# Designing a minibinder for a putative bacterial nucleotidyltransferase

A phenylalanine projects from a helix of this putative bacterial nucleotidyltransferase, beside a leucine and near an arginine-rich stretch. A 92-residue minibinder is modelled against this surface. Every structure and effect described here comes from a structure prediction model, and no binding was measured.

Target sequence: MKASEALDLHREEIRRIILANKAENPRVFGSVATGLDDEDSDLDILLDPTDGMDLFDLNGLANDLEELLHVSVDVITERSIRPRFRDSILSSTRPL

Starting binder: MEKLKEFLEDMEENGEDYVEGGVEPLLRFEDVMGEIKDKVDDELIERQKRSINALYKEYKKAEDEEEKYRLKVESVLAYKDFLEEVDEILSQ

In silico complex, binder last:
Amino acid sequence: MKASEALDLHREEIRRIILANKAENPRVFGSVATGLDDEDSDLDILLDPTDGMDLFDLNGLANDLEELLHVSVDVITERSIRPRFRDSILSSTRPL
Amino acid sequence: MEKLKEFLEDMEENGEDYVEGGVEPLLRFEDVMGEIKDKVDDELIERQKRSINALYKEYKKAEDEEEKYRLKVESVLAYKDFLEEVDEILSQ
């Protein structure tokens, strides 16, 4: 199953998990956001941490989503985007 | 490189902040990840991710608060070990 299809099937549950893990404003980027994903593509999620979120929560969120979706999930904040790619990624995001 | 060394010094001096949580240590870690992602092999990053995932899975199963705390400490040490390895690689 492609990451885009898994996202569509589970969108509401994904949002619920993200909010439960102290984050907000989830967006997809990368191949899913551009519609170019294939069977091997990750689901790339960009989000804003809220007060209280720690390193363990960030990794745990990615793990919980991978267990739900059975696709590889990468979860990042704007801080981990290289500056030279920041404008490109931020301009191509789609709300989750 | 500069940001990585500063971060490792902060982890060494202020390790409890990384165990007990908070958004600022997370954002500092994320800054460092942004700096190093294109400078190391993706497999090294994936290996670290797998190591932390294993600790997280044990954390979810744990019912004892002392065990949960120890697993958080182990995860912080695993992040530190990973970044020390990256620093060694980039110092060459």

All mutations are in the binder, and each mutant is built from, and compared with, the best design so far.

## Y18L, G21V, D31N, E35K

What follows when two acids are replaced, along with a tyrosine and a glycine?

The calculation strongly disfavors this mutant and finds no reliable pose. D31N, in helix 3, removes the charge that paired with target R79. Binder Y18 and G21 only graze the target and E35 makes no lasting contact, so the lost salt bridge is a plausible but unproven cause.

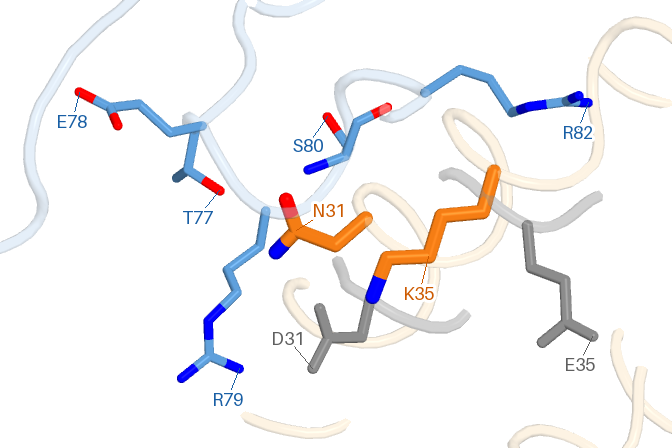
D31N and E35K, laid onto the earlier pose near target R79, S80 and R82, with old side chains gray, new ones orange and target residues blue. Dashes in these pictures mark polar contacts in a single prediction; the description keeps to bonds found in a majority of the models.

## E30D, K49F

How does a shorter acid fare alongside a new aromatic ring?

The pair is expected to hurt badly. Binder E30 lies against target L58 and hydrogen-bonds to target T77 and S80. Aspartate keeps a bond to T77 but loses its backbone, the S80 bond and L58, suggesting that reach matters. Binder F49 settles against target N59 and A62, without rescuing the mutant.

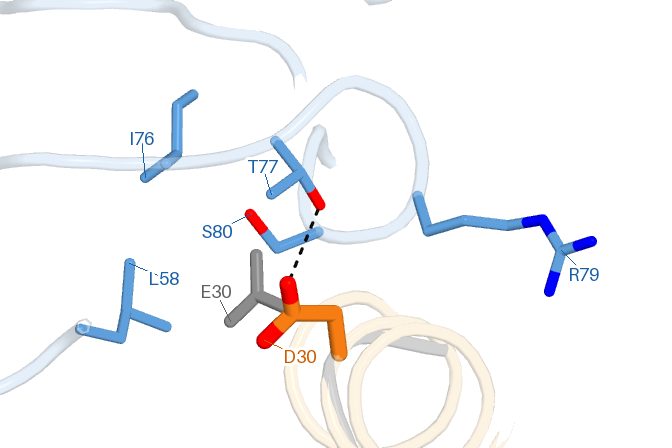
E30D with target L58, T77, R79 and S80.

## G22R, F29A

What if a loop residue grows while a helix residue shrinks?

This is a far poorer predicted binder, with no dependable placement. F29A removes the ring covering target L55. G22R puts a long side chain where the binder's loop skims target G52 through D54. Either lost packing or crowding could be responsible.

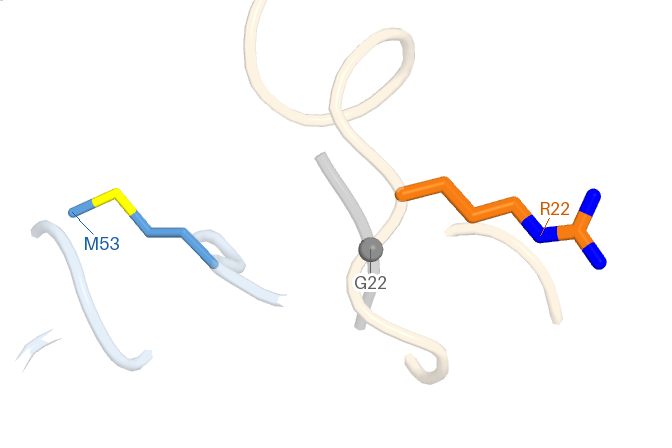
G22R near target M53.

## L27R, D38E

Does helix 3 benefit from an arginine and a longer acid?

The mutations are predicted to be very damaging. Binder L27 rests on target R79, so arginine there brings like charges together. Binder E38 still touches target R82 but loses the salt bridges that D38 made with target R82 and R84. Both changes seem to suit this basic patch poorly.

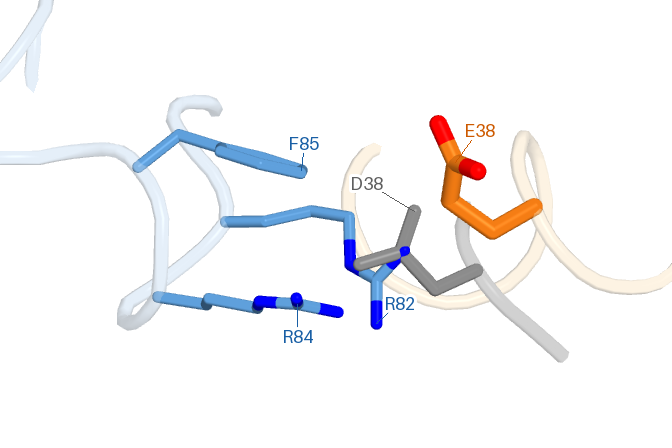
D38E with target R82, R84 and F85.

## G21D, D31P, Y56D

How does the binder respond to two new aspartates and a proline?

The calculation heavily disfavors them, leaving the pose uncertain. Binder Y56, in helix 4, lies across target F56, G60 and N63 and hydrogen-bonds to target D64. Aspartate would give up that surface and face another acid. D31P removes the partner of target R79 and may distort helix 3, while G21D adds negative charge near target D54.

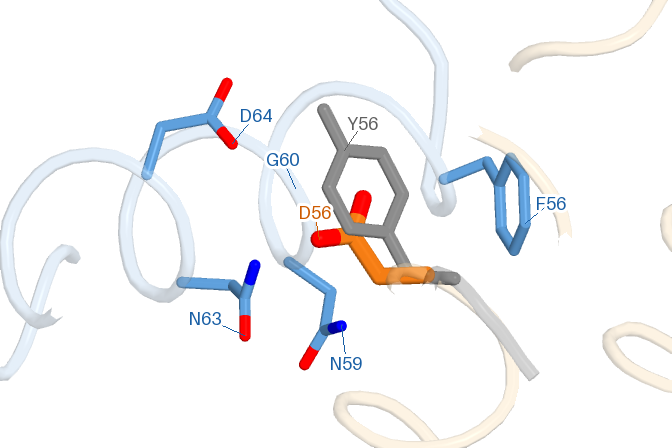
Y56D laid onto the earlier pose, with target F56, G60, N63 and D64.

## G22A, V23P, L26E, K60M

What comes of reworking the start of helix 3 and replacing a lysine?

The mutant is expected to bind much more weakly, and no clear pose emerges. L26E puts a charge into a largely greasy patch formed by target P49, M53, L55 and L58. Binder V23 makes a backbone hydrogen bond with target M53, and proline has no amide hydrogen to donate. K60M also forfeits salt bridges to target D64 and E67.

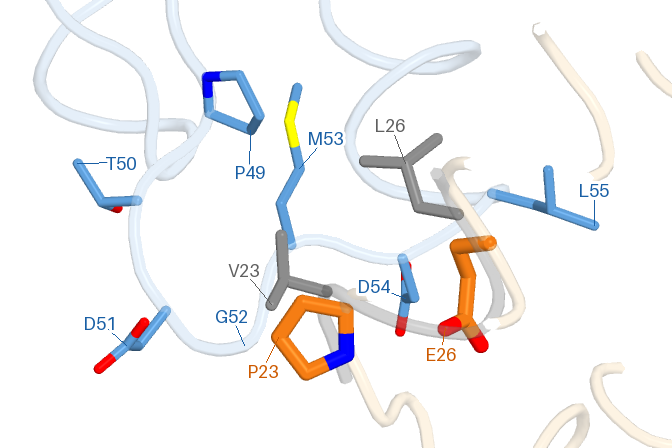
L26E and V23P with target P49 through L55.

## R28P, E30Y, E35K, K72E

How do two charge reversals, a proline and a tyrosine combine?

They are predicted to be severely damaging, with no trustworthy pose. Tyrosine probably cannot reproduce the hydrogen bonds of binder E30. K72E, in helix 5, turns a salt bridge with target D54 into likely repulsion, and R28P may disrupt helix 3.

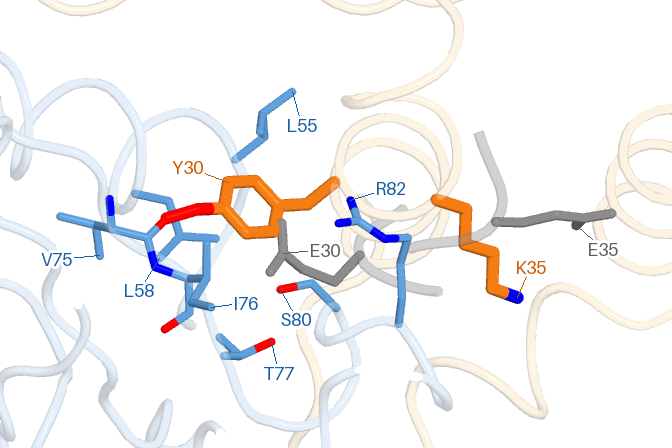
E30Y and E35K with target L58, T77, S80 and R82.

## K37I, N53L, K57E, Y59F

What happens when three side chains become greasier and a fourth turns acidic?

The result is a much poorer predicted binder that cannot be placed reliably. K37I and N53L remove side chains that hydrogen-bond to target S80 and N59, respectively. K57E brings an acid near target E67. Y59F keeps a ring available for target F56 and looks the mildest, though the effects cannot be separated.

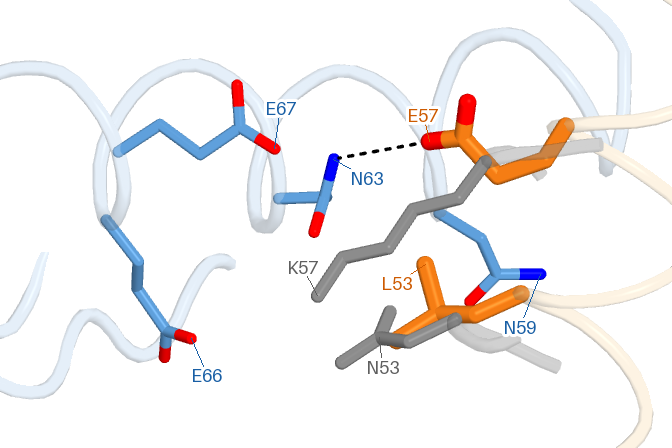
N53L and K57E with target N59, N63, E66 and E67.

## Y59W, E84K

What is the effect of a larger ring and a charge reversal?

The calculation favors this mutant, which becomes the best design so far. Binder W59 sits against target F56 as tyrosine did, and its broader ring may cover it better. Binder K37 also gains a backbone hydrogen bond to target R82. Binder position 84 has no persistent contact, but E84K could contribute indirectly.

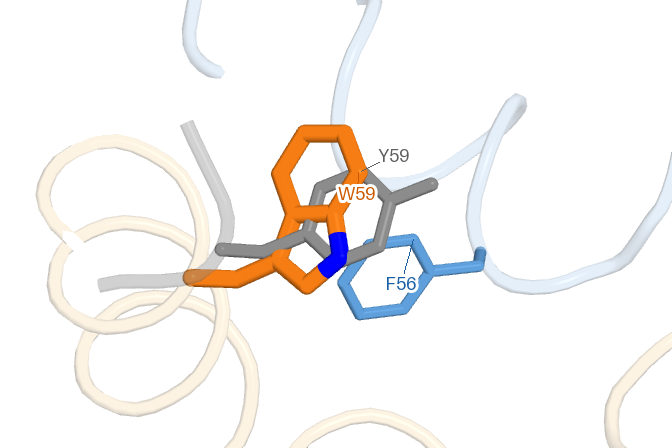
Y59W with target F56.

## D31E, I45V, E63K, S75I

Where does a mix of size changes and a charge reversal lead?

It is expected to hurt, so the Y59W, E84K design stays. Binder E31 touches target R79 without the former salt bridge, and binder K37 loses its hold on target R82. Binder I75 meets target F56 as serine did, and binder positions 45 and 63 lie outside the interface.

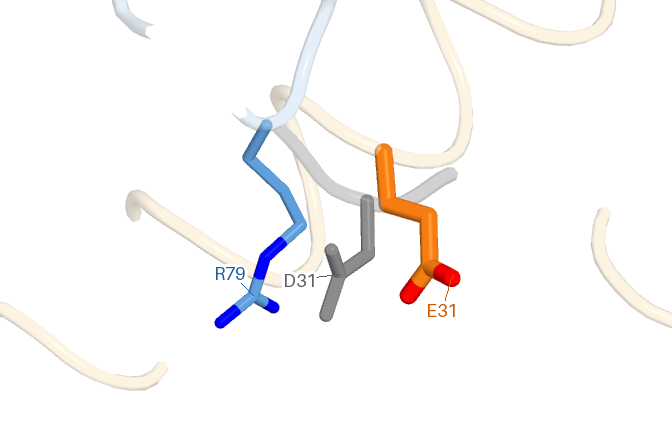
D31E with target R79.

## D17E, K72R, Y79N

How do two charge-preserving swaps fare with the loss of a tyrosine?

They are predicted to be advantageous, and all three carry forward. Binder R72 keeps the salt bridge to target D54 and the contact with target F56, both of which its flat guanidinium may suit. Binder N79 largely lets go of target L55, while binder K49 gains a salt bridge to target E66. Binder E17 makes no lasting contact. These mixed changes do not single out a cause.

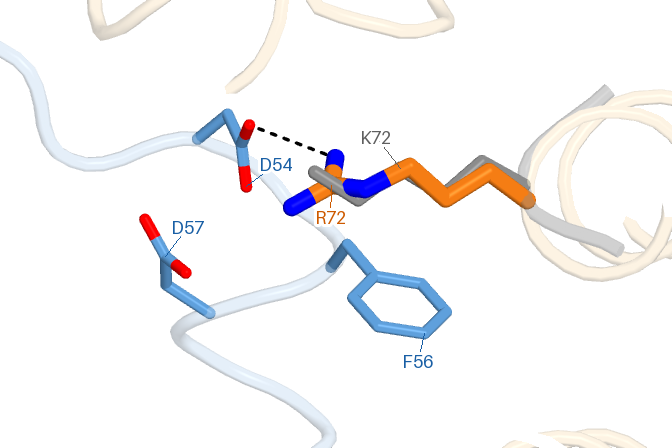
K72R with target D54, F56 and D57.

## F29Y, W59Y, R72K, K84E

What if three mutations are reversed and a phenylalanine gains a hydroxyl?

This makes a poorer predicted binder, and it is set aside. Binder Y29 still covers target L55, and binder Y59 and K72 keep the same partners, although binder K49 loses target E66. The result fits a preference for tryptophan and arginine beside target F56, without proving it.

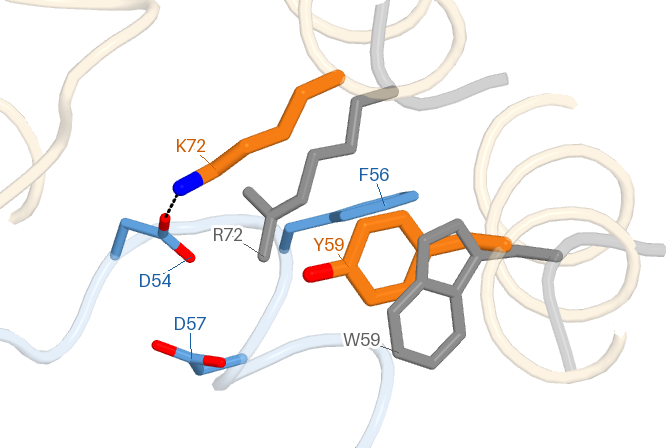
R72K and W59Y with target D54, F56 and D57.

## E30Q, R72L

What happens when an acid and a base both become neutral?

The calculation disfavors the pair by a wide margin. Binder Q30 keeps a hydrogen bond to target S80 but loses those to target T77. Binder L72 still touches target F56 but cannot pair with target D54. Keeping the packing apparently does not make up for the lost polar contacts.

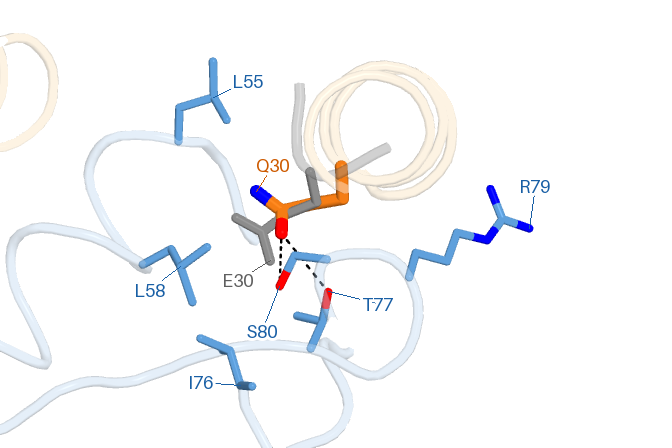
E30Q with target L58, T77, R79 and S80.

## I52V, K57R

Do two conservative swaps in helix 4 matter?

They are predicted to be tolerated, with about the same result, and are not carried forward. Binder V52 rests on target N59 as isoleucine did. Binder R57 hydrogen-bonds to target N63, which lysine simply leaned on, for no evident net gain.

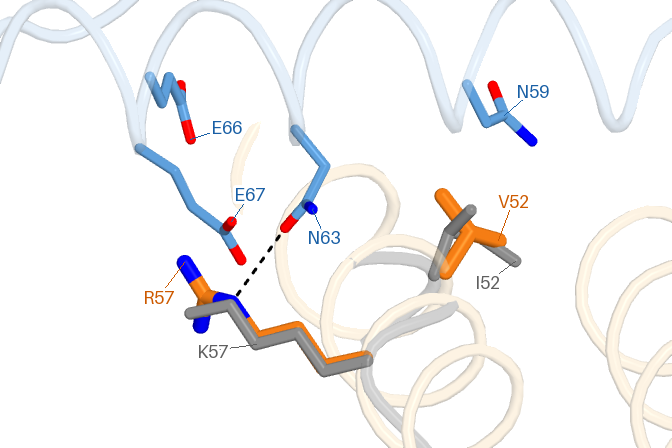
K57R and I52V with target N59, N63, E66 and E67.

## V23P, E30I, D38E, S75Y

How does the binder take three changes in helix 3 and a tyrosine in helix 5?

The set is expected to hurt greatly. Binder P23 loses the backbone bond to target M53, and binder I30 cannot hydrogen-bond to target T77 or S80. Binder E38 retains a salt bridge with target R82 this time. Binder Y75 spreads over target L55, F56 and N59, but that evidently does not offset the losses.

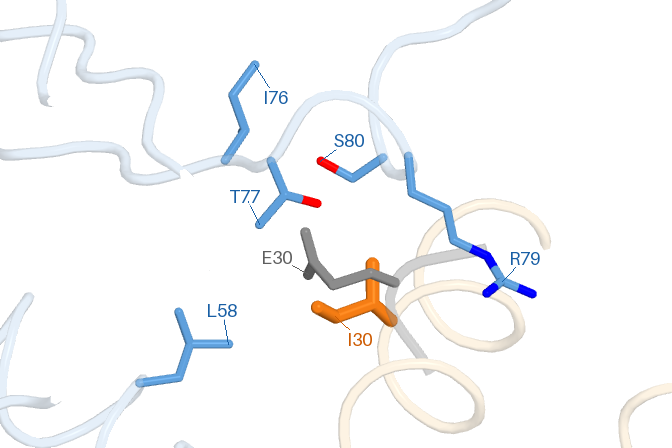
E30I with target L58, T77, R79 and S80.

## V23T, D31E, I52V, V76A

What do a new hydroxyl, a longer acid and two trimmed side chains bring?

This is a better predicted binder and becomes the best design so far. Binder T23 keeps the backbone bond with target M53 and adds side-chain hydrogen bonds to the backbone of target G52 and M53, plausibly securing that loop. Binder E31 forms a salt bridge with target R79, which it failed to do earlier, so its value seems to depend on context. Binder V52 still meets target N59, and binder A76 makes no lasting contact.

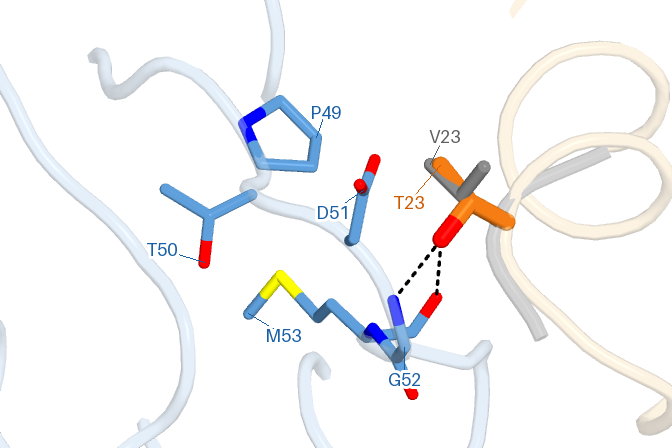
V23T with target P49 through M53.

## L26F, L27K

What comes of replacing neighboring leucines with phenylalanine and lysine?

The pair is predicted to be highly damaging and is dropped. Binder F26 touches the same residues as leucine, but binder T23 loses its bonds to target M53, perhaps because the ring pushes the loop away. Binder K27 places positive charge beside target R79, as arginine did earlier.

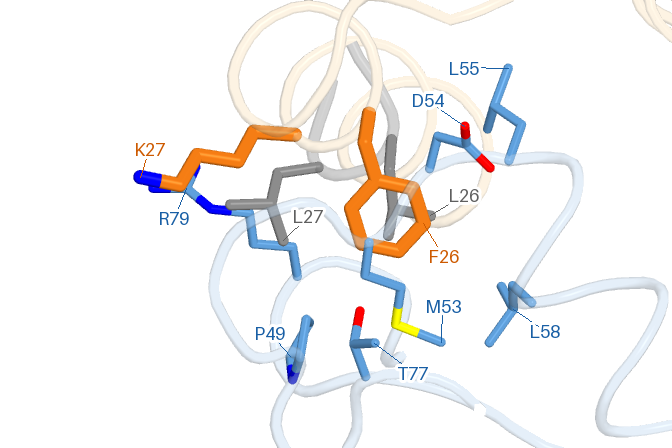
L26F and L27K with target P49, M53, L55, L58 and R79.

## The final design

The best design overall carries D17E, V23T, D31E, I52V, Y59W, K72R, V76A, Y79N and E84K. It is a far better predicted binder than the start, with a confidently modelled interface.

Final binder: MEKLKEFLEDMEENGEEYVEGGTEPLLRFEEVMGEIKDKVDDELIERQKRSVNALYKEWKKAEDEEEKYRLRVESALANKDFLKEVDEILSQ

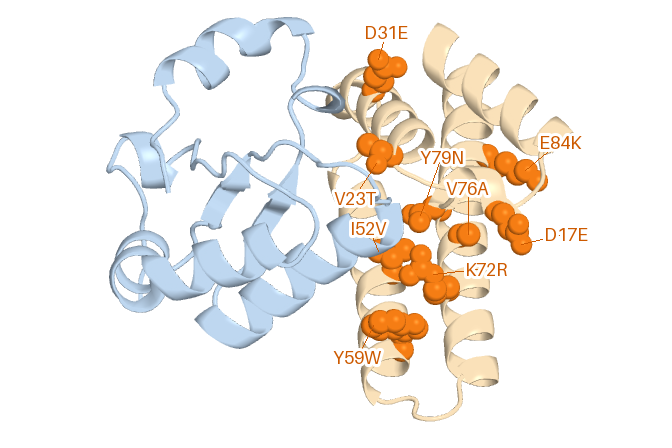
The final complex, with the target pale blue, the binder pale orange and side chains that differ from the start as orange spheres.

## What this target wants

Because mutations always came in groups, preferences at single positions are inferences. The predictions favor surrounding target F56 with binder Y56, W59 and R72, the last also pairing with target D54. Beside it, they favor leucine at binder position 26 and phenylalanine at 29 to cover target L55, with threonine at 23 bonding to the backbone of target G52 and M53.

Glutamate at binder position 30 appears central: it reaches target T77 and S80, and every mutant replacing it is strongly disfavored. Acids at binder positions 31 and 38 complement target R79, R82 and R84. Binder K37 bonds to target S80, and binder K60 pairs with target D64 and E67.

The predictions argue against positive charge at binder position 27, proline at 23 or within helix 3, charge or extra bulk at 26, and trading away established hydrogen bonds and salt bridges for greasy contact.